Client: The site I am looking at features a tryptophan in a loop of a glyoxalase family protein from Streptomyces lincolnensis. The target sequence is: MTIRRVVPNIQVASEEGVARSRDFYGLLGFEEVMSMGWVTTLASPANPTAQVSLFTEERTGSVVPDLSVEVEDVDTVYAQVVASGAEVVRELRDEEWGVRRFFVRDPNGRVVNVLTHRPR

My starting minibinder, 69 residues long, is: SEEEEWRFLRKSIRKLVKRYIKEAREEGKDPREEAKRRVVFLILIHYAFSEKDFKRFFRMLDEAIEKYL

This is the structural model for those sequences.
């Protein structure tokens, strides 16, 4: 099993908080690669898949995962997660936007989006 | 290939945009803004785009919105 990438999806209470967060992650070497009112994406210039997303949405209408974890074999990981008795928040399925994914709650209450990018 | 993946994504974005514009109108919301917000959200939690990829993505998204708006 191979993890390909991990992206934190950080919910921030205000646009001021986004600005402070952007400045902080800038100290670590992140740069802004996309911003639109309610969301900002920061990435490493040398490794663009090393990213952090900052969400200021007060209401999204859907579950926002705290982490997105891309794995090579999502079906094997799903079977292991189910066997462990972990709470599956969204069942494994193919999505029409090109991913196969499930959501699971970790022991600390965080929601993890576990996915692969393999179009069928 | 990377181009095949972008072609698939373009098709998917068009389907999503068409659906979200219709839903936004039925809900009395701004169809342009709602479709854009909903598609951007789905992409962000599943993809790690470079700045170049984001530019390509937004061009595709804006084109789809204009087509079905």
């Amino acid at each position: 099993m191979t993890i390909r990438r991990v992206v934190p999806n950080i919910q921030v209470a205000s646009e001021e908080g986004v600005a402070r967060s952007r400045d902080f992650y800038g100290l670590l070497g992140f740069e802004e690669v996309m911003s639109m009112g309610w969301v900002t994406t920061l990435a490493s210039p040398a490794n663009p898949t090393a990213q952090v997303s900052l969400f200021t949405e007060e209401r999204t209408g859907s579950v926002v995962p705290d982490l997105s974890v891309e794995v090579e074999d999502v079906d094997t990981v799903y079977a292991q997660v189910v066997a462990s008795g972990a709470e599956v928040v969204r069942e494994l399925r193919d999505e029409e936007w090109g991913v196969r994914r499930f959501f699971v709650r970790d022991p600390n209450g965080r929601v993890v989006n576990v996915l692969t990018h393999r179009p069928r | 290939s990377e181009e095949e993946e972008w072609r698939f994504l373009r098709k998917s974005i068009r389907k999503l945009v068409k659906r979200y514009i219709k839903e936004a109108r039925e809900e009395g919301k701004d169809p342009r803004e709602e479709a854009k917000r909903r598609v951007v959200f789905l992409i962000l939690i599943h993809y790690a785009f470079s700045e170049k990829d984001f530019k390509r993505f937004f061009r595709m998204l804006d084109e789809a919105i204009e087509k079905y708006l």

Consultant: Every structure and binding effect we discuss is computed, not measured.

Client: The first design has Y to I at position 47. This binder loop tyrosine hydrogen-bonds to the target's W97 backbone and lies against V99 and H117. What is the predicted consequence?

Consultant: Decline, and a large one. No reliable binding arrangement emerges, perhaps because isoleucine lacks both the ring and the hydroxyl.

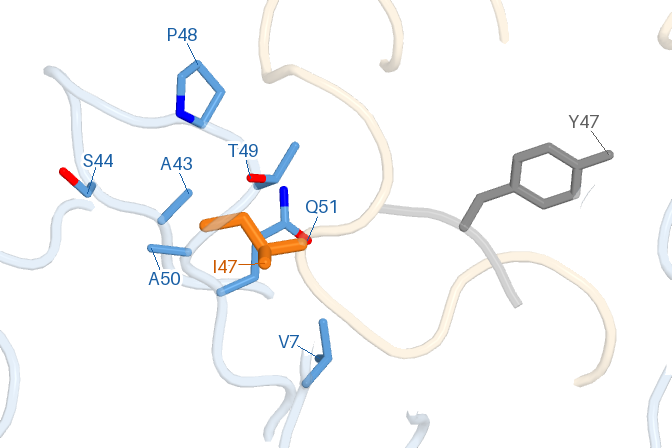
Y to I at position 47, overlaid on the earlier pose near target V7, T49 and Q51, with the old side chain gray, the new orange and target residues blue. Each close-up shows one of several predicted models, with close polar atoms joined by dashes; some don't hold up in repeat predictions, and the text doesn't count them.

Client: Would K to L at position 36, where the binder's second helix touches target M36, hurt its grip?

Consultant: No, predicted binding holds steady. Leucine keeps that contact, suggesting lysine's charge is dispensable.

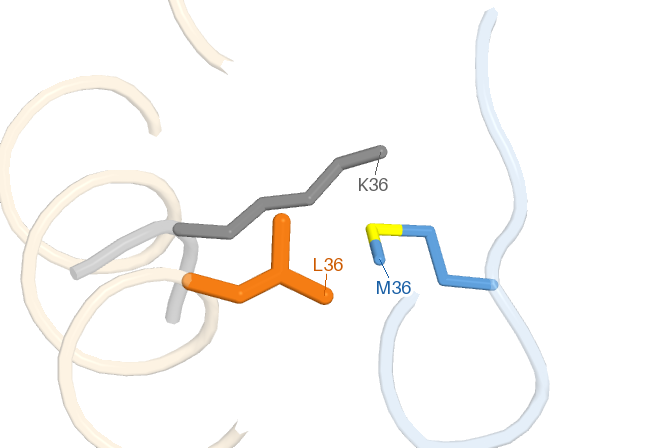
K to L at position 36, beside target M36.

Client: Binder loop residue F49 makes a backbone hydrogen bond to target Q51. Is F to V at position 49 stronger or weaker?

Consultant: Far weaker, the predictions suggest, with no dependable placement. Valine could make the same backbone bond, so the contacts do not explain this.

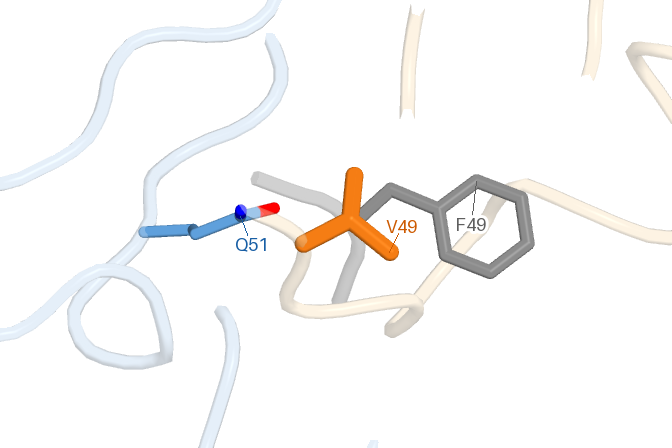
F to V at position 49, overlaid on the earlier pose beside target Q51.

Client: H46 ends the binder's second helix. Its backbone bonds to target R5 and H117, and it hydrogen-bonds to W97 and N113 and touches W97 and V99. Should I expect H to D at position 46 to boost binding?

Consultant: Yes, a boost is predicted, and this becomes the current lead. Aspartate keeps those contacts and adds a salt bridge to target R101, the likely source of the gain. Binder F41 also reaches target R59.

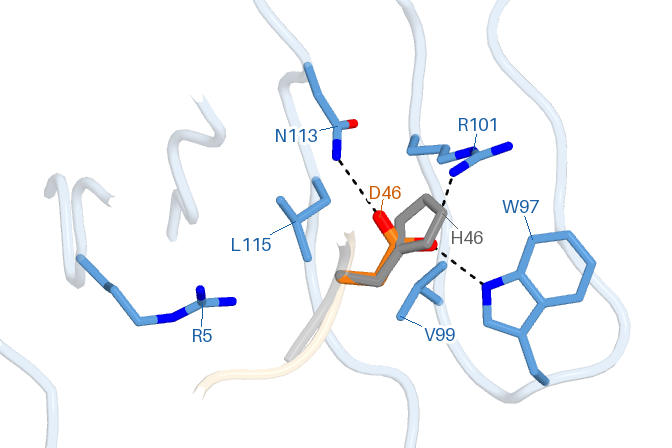
H to D at position 46, among target R5, W97, R101 and N113.

Client: Verdict on F to Y at position 54? This ring in the binder's third helix rests on target V33, M34 and T41.

Consultant: Beneficial in the model, so it joins D46 in the current lead. Tyrosine keeps the packing and hydrogen-bonds to T41, which probably helps, though contacts also shift elsewhere.

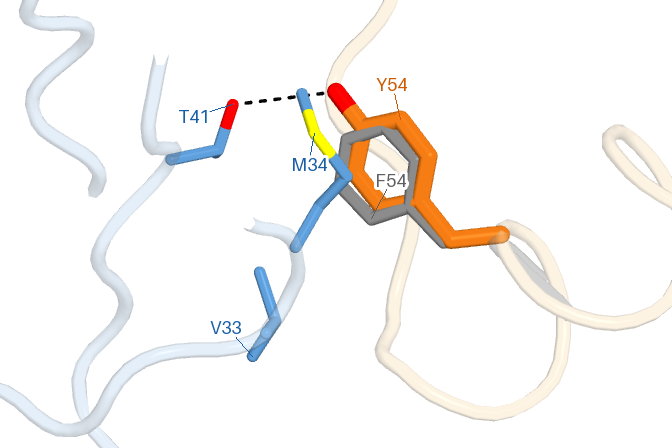
F to Y at position 54, against target V33, M34 and T41.

Client: Next come R to V at position 37 and Y to R at position 54. Binder R37 touches target W38 and R59 and salt-bridges E57; Y54 has the contacts just described. A verdict on the pair?

Consultant: Decline, as computed. V37 retains only W38, and R54 loses T41. Either the missing salt bridge or the missing ring could be responsible.

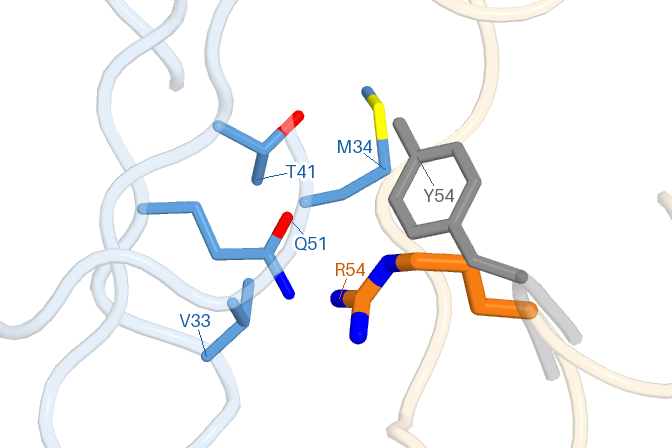
Y to R at position 54, near target V33, M34 and T41.

Client: Would F to E at position 8 hurt? That phenylalanine, in the binder's first helix, meets target G98 and R120.

Consultant: No, binding is expected to hold. Glutamate finds no lasting partner, so the ring apparently contributes little.

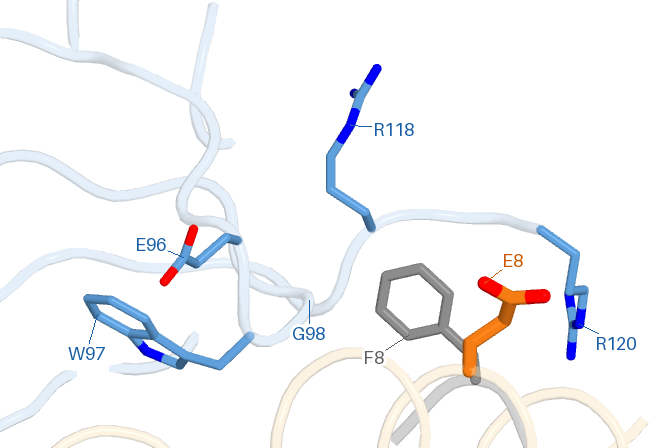
F to E at position 8, near target G98 and R120.

Client: Binder V40, in the second helix, sits against target M36 and W38. Is V to K at position 40 stronger or weaker?

Consultant: Much weaker by prediction, without a trustworthy complex. A long, charged side chain probably fits poorly against this hydrophobic patch.

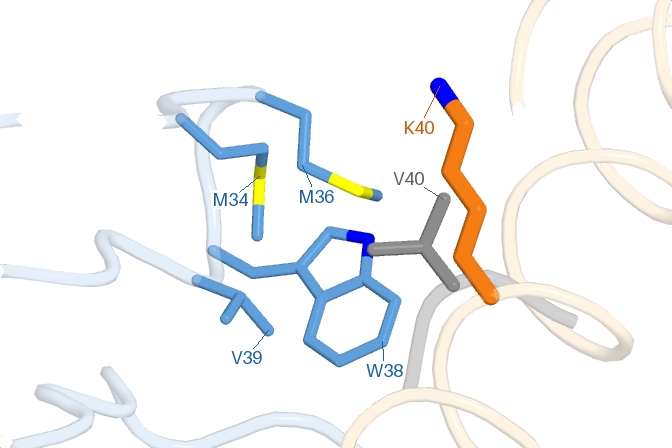
V to K at position 40, beside target M36 and W38.

Client: Should I expect a boost from L to F at position 9 with F to N at position 41? Binder L9 grazes target W97, while F41 contacts W38, F55 and V64.

Consultant: No, expect no change. F9 settles against W97, while N41 hydrogen-bonds to W38 and keeps V64 but loses F55. The substitutions may offset each other, or both may matter little.

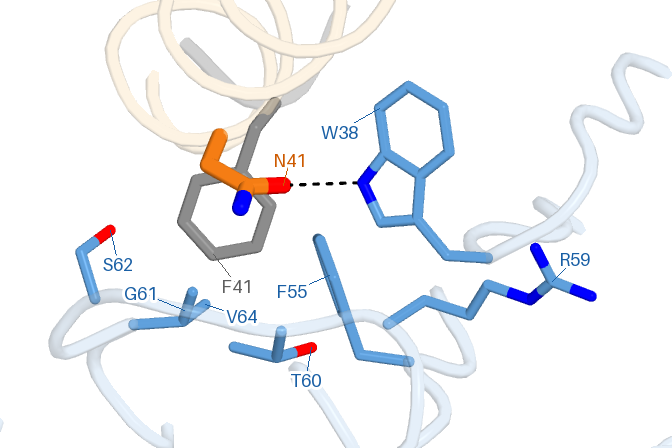
F to N at position 41, near target W38, F55 and V64.

Client: Verdict on F to L at position 8, replacing the ring that meets target G98 and R120?

Consultant: Neutral in the predictions. Leucine only brushes R120, again suggesting a peripheral position.

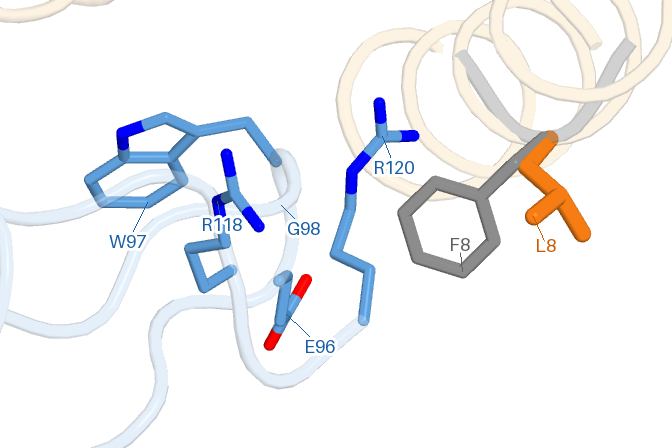
F to L at position 8, near target G98 and R120.

Client: Binder E51, in the third helix, touches target V33. A verdict on E to R at position 51?

Consultant: Unchanged, the model says. Arginine keeps V33 and bonds to the target's E32 backbone, so either charge seems acceptable.

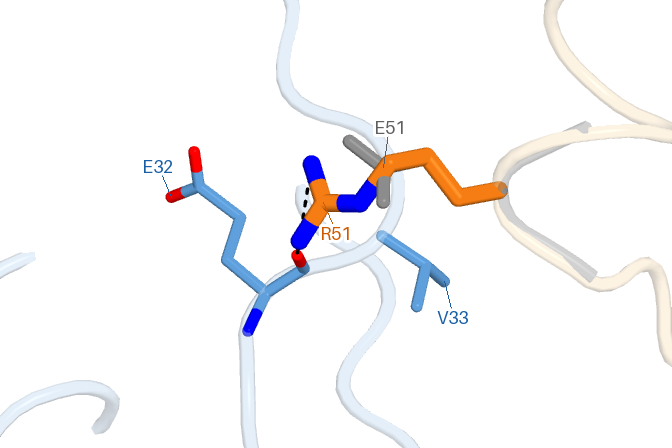
E to R at position 51, beside target E32 and V33.

Client: Would E to M at position 5 hurt? Binder E5, in the first helix, only skims target R120.

Consultant: No, predicted binding stays level. Methionine makes no persistent contact, and there was probably little to lose.

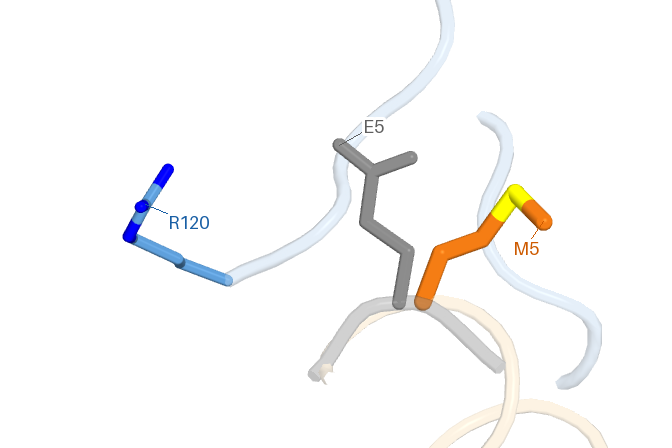
E to M at position 5, near target R120.

Client: Consider K to T at position 36 with D to G at position 46. Binder K36 touches target M36, and D46 has its hydrogen bonds and R101 salt bridge. Stronger or weaker?

Consultant: Far weaker, as modelled, with no convincing pose. I suspect glycine, which removes the carboxylate and loosens the backbone, but threonine is untested alone and may contribute.

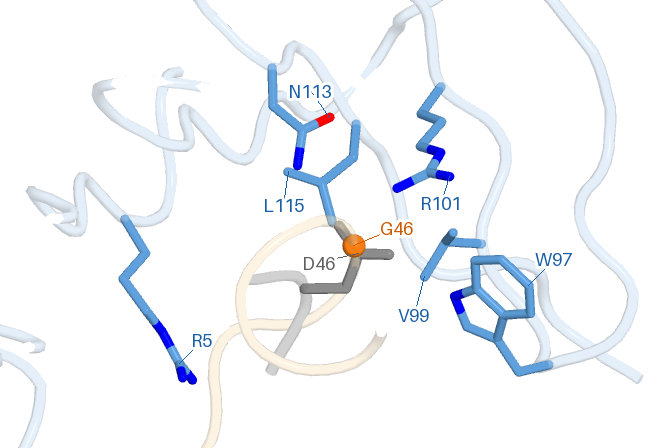
D to G at position 46, among target W97, R101 and N113.

Client: Should A to S at position 48 boost binding? This binder loop alanine nestles against target R5 and Q51.

Consultant: No, expect no change. Serine keeps both and hydrogen-bonds to R5, perhaps merely replacing a bond to water.

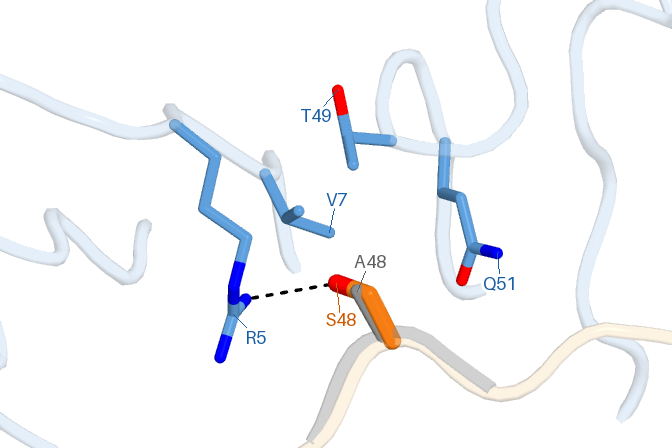
A to S at position 48, beside target R5 and Q51.

Client: Verdict on K to R at position 15 with L to D at position 42? Binder K15, in the first helix, has no stable partner; L42, in the second, leans on target W97.

Consultant: Beneficial by prediction, and both enter the current lead. R15 salt-bridges target E96 and bonds to its backbone. D42 keeps W97, salt-bridges R59 and bonds to R101 through its own backbone. Both plausibly complement the target's charges, but neither can be credited separately.

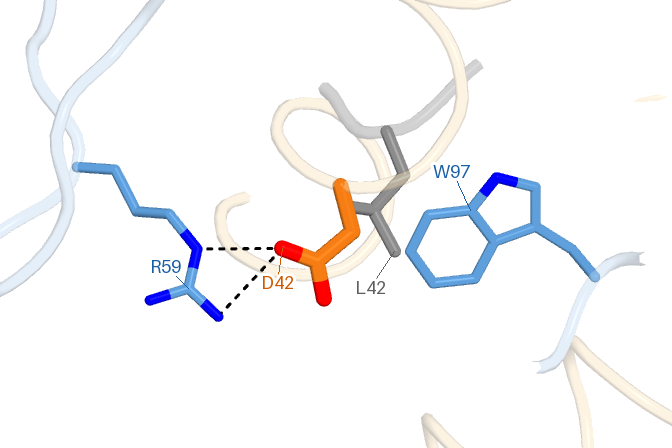
L to D at position 42, between target R59 and W97.

Client: In the current lead, binder L44 on the second helix makes only glancing contact with target M34. A verdict on L to V at position 44?

Consultant: Unchanged, as computed. Valine meets target V39 and F55, but binder R15 loses its bond to the E96 backbone, so gains and losses may cancel.

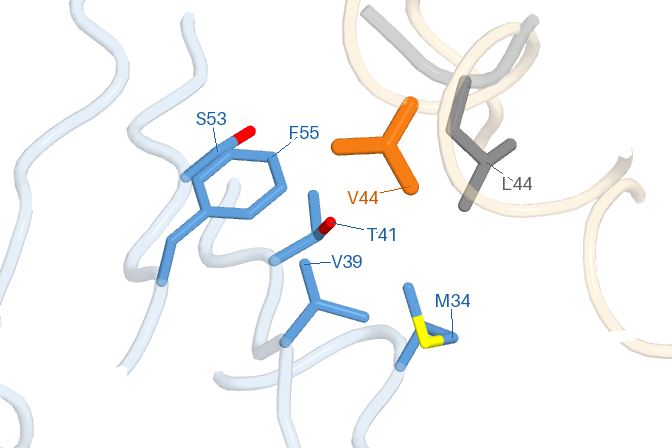
L to V at position 44, near target M34, V39 and F55.

Client: Would A to S at position 48 hurt this lead, where the alanine touches target R5, T49 and Q51?

Consultant: No, predicted binding holds. Serine keeps all three and again bonds to R5, so either small residue seems to fit.

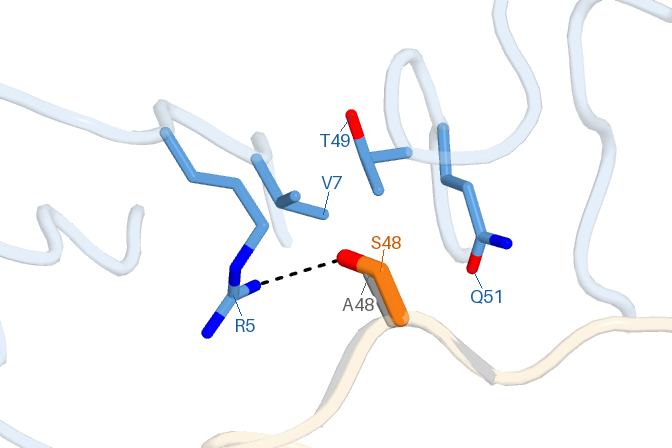
A to S at position 48, among target R5, T49 and Q51.

Client: Which design is best overall?

Consultant: The one carrying R15, D42, D46 and Y54, predicted to bind far better than the start, with a confidently modelled interface: SEEEEWRFLRKSIRRLVKRYIKEAREEGKDPREEAKRRVVFDILIDYAFSEKDYKRFFRMLDEAIEKYL

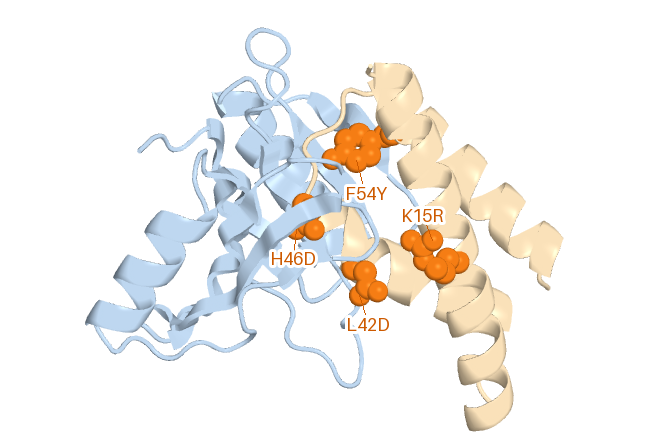
The final complex, with the target pale blue, the binder pale orange and side chains that differ from the start as orange spheres.

Client: What does this target want from a binder?

Consultant: The predictions favor aspartate at binder position 46, facing target R101, and the pairing of R15 with D42, facing E96 and R59. They favor keeping Y47 against V99 and H117, F49 in the loop, and compact, hydrophobic V40 against W38. Tyrosine suits position 54, covering V33, M34 and T41, although its hydrogen bond goes to Q51 in the final model.

Binder positions 5, 8, 44, 48 and 51 tolerate the substitutions tried, and 36 accepts leucine. The predictions argue against isoleucine at 47, valine at 49 and lysine at 40, and against the pairs V37 with R54 and T36 with G46.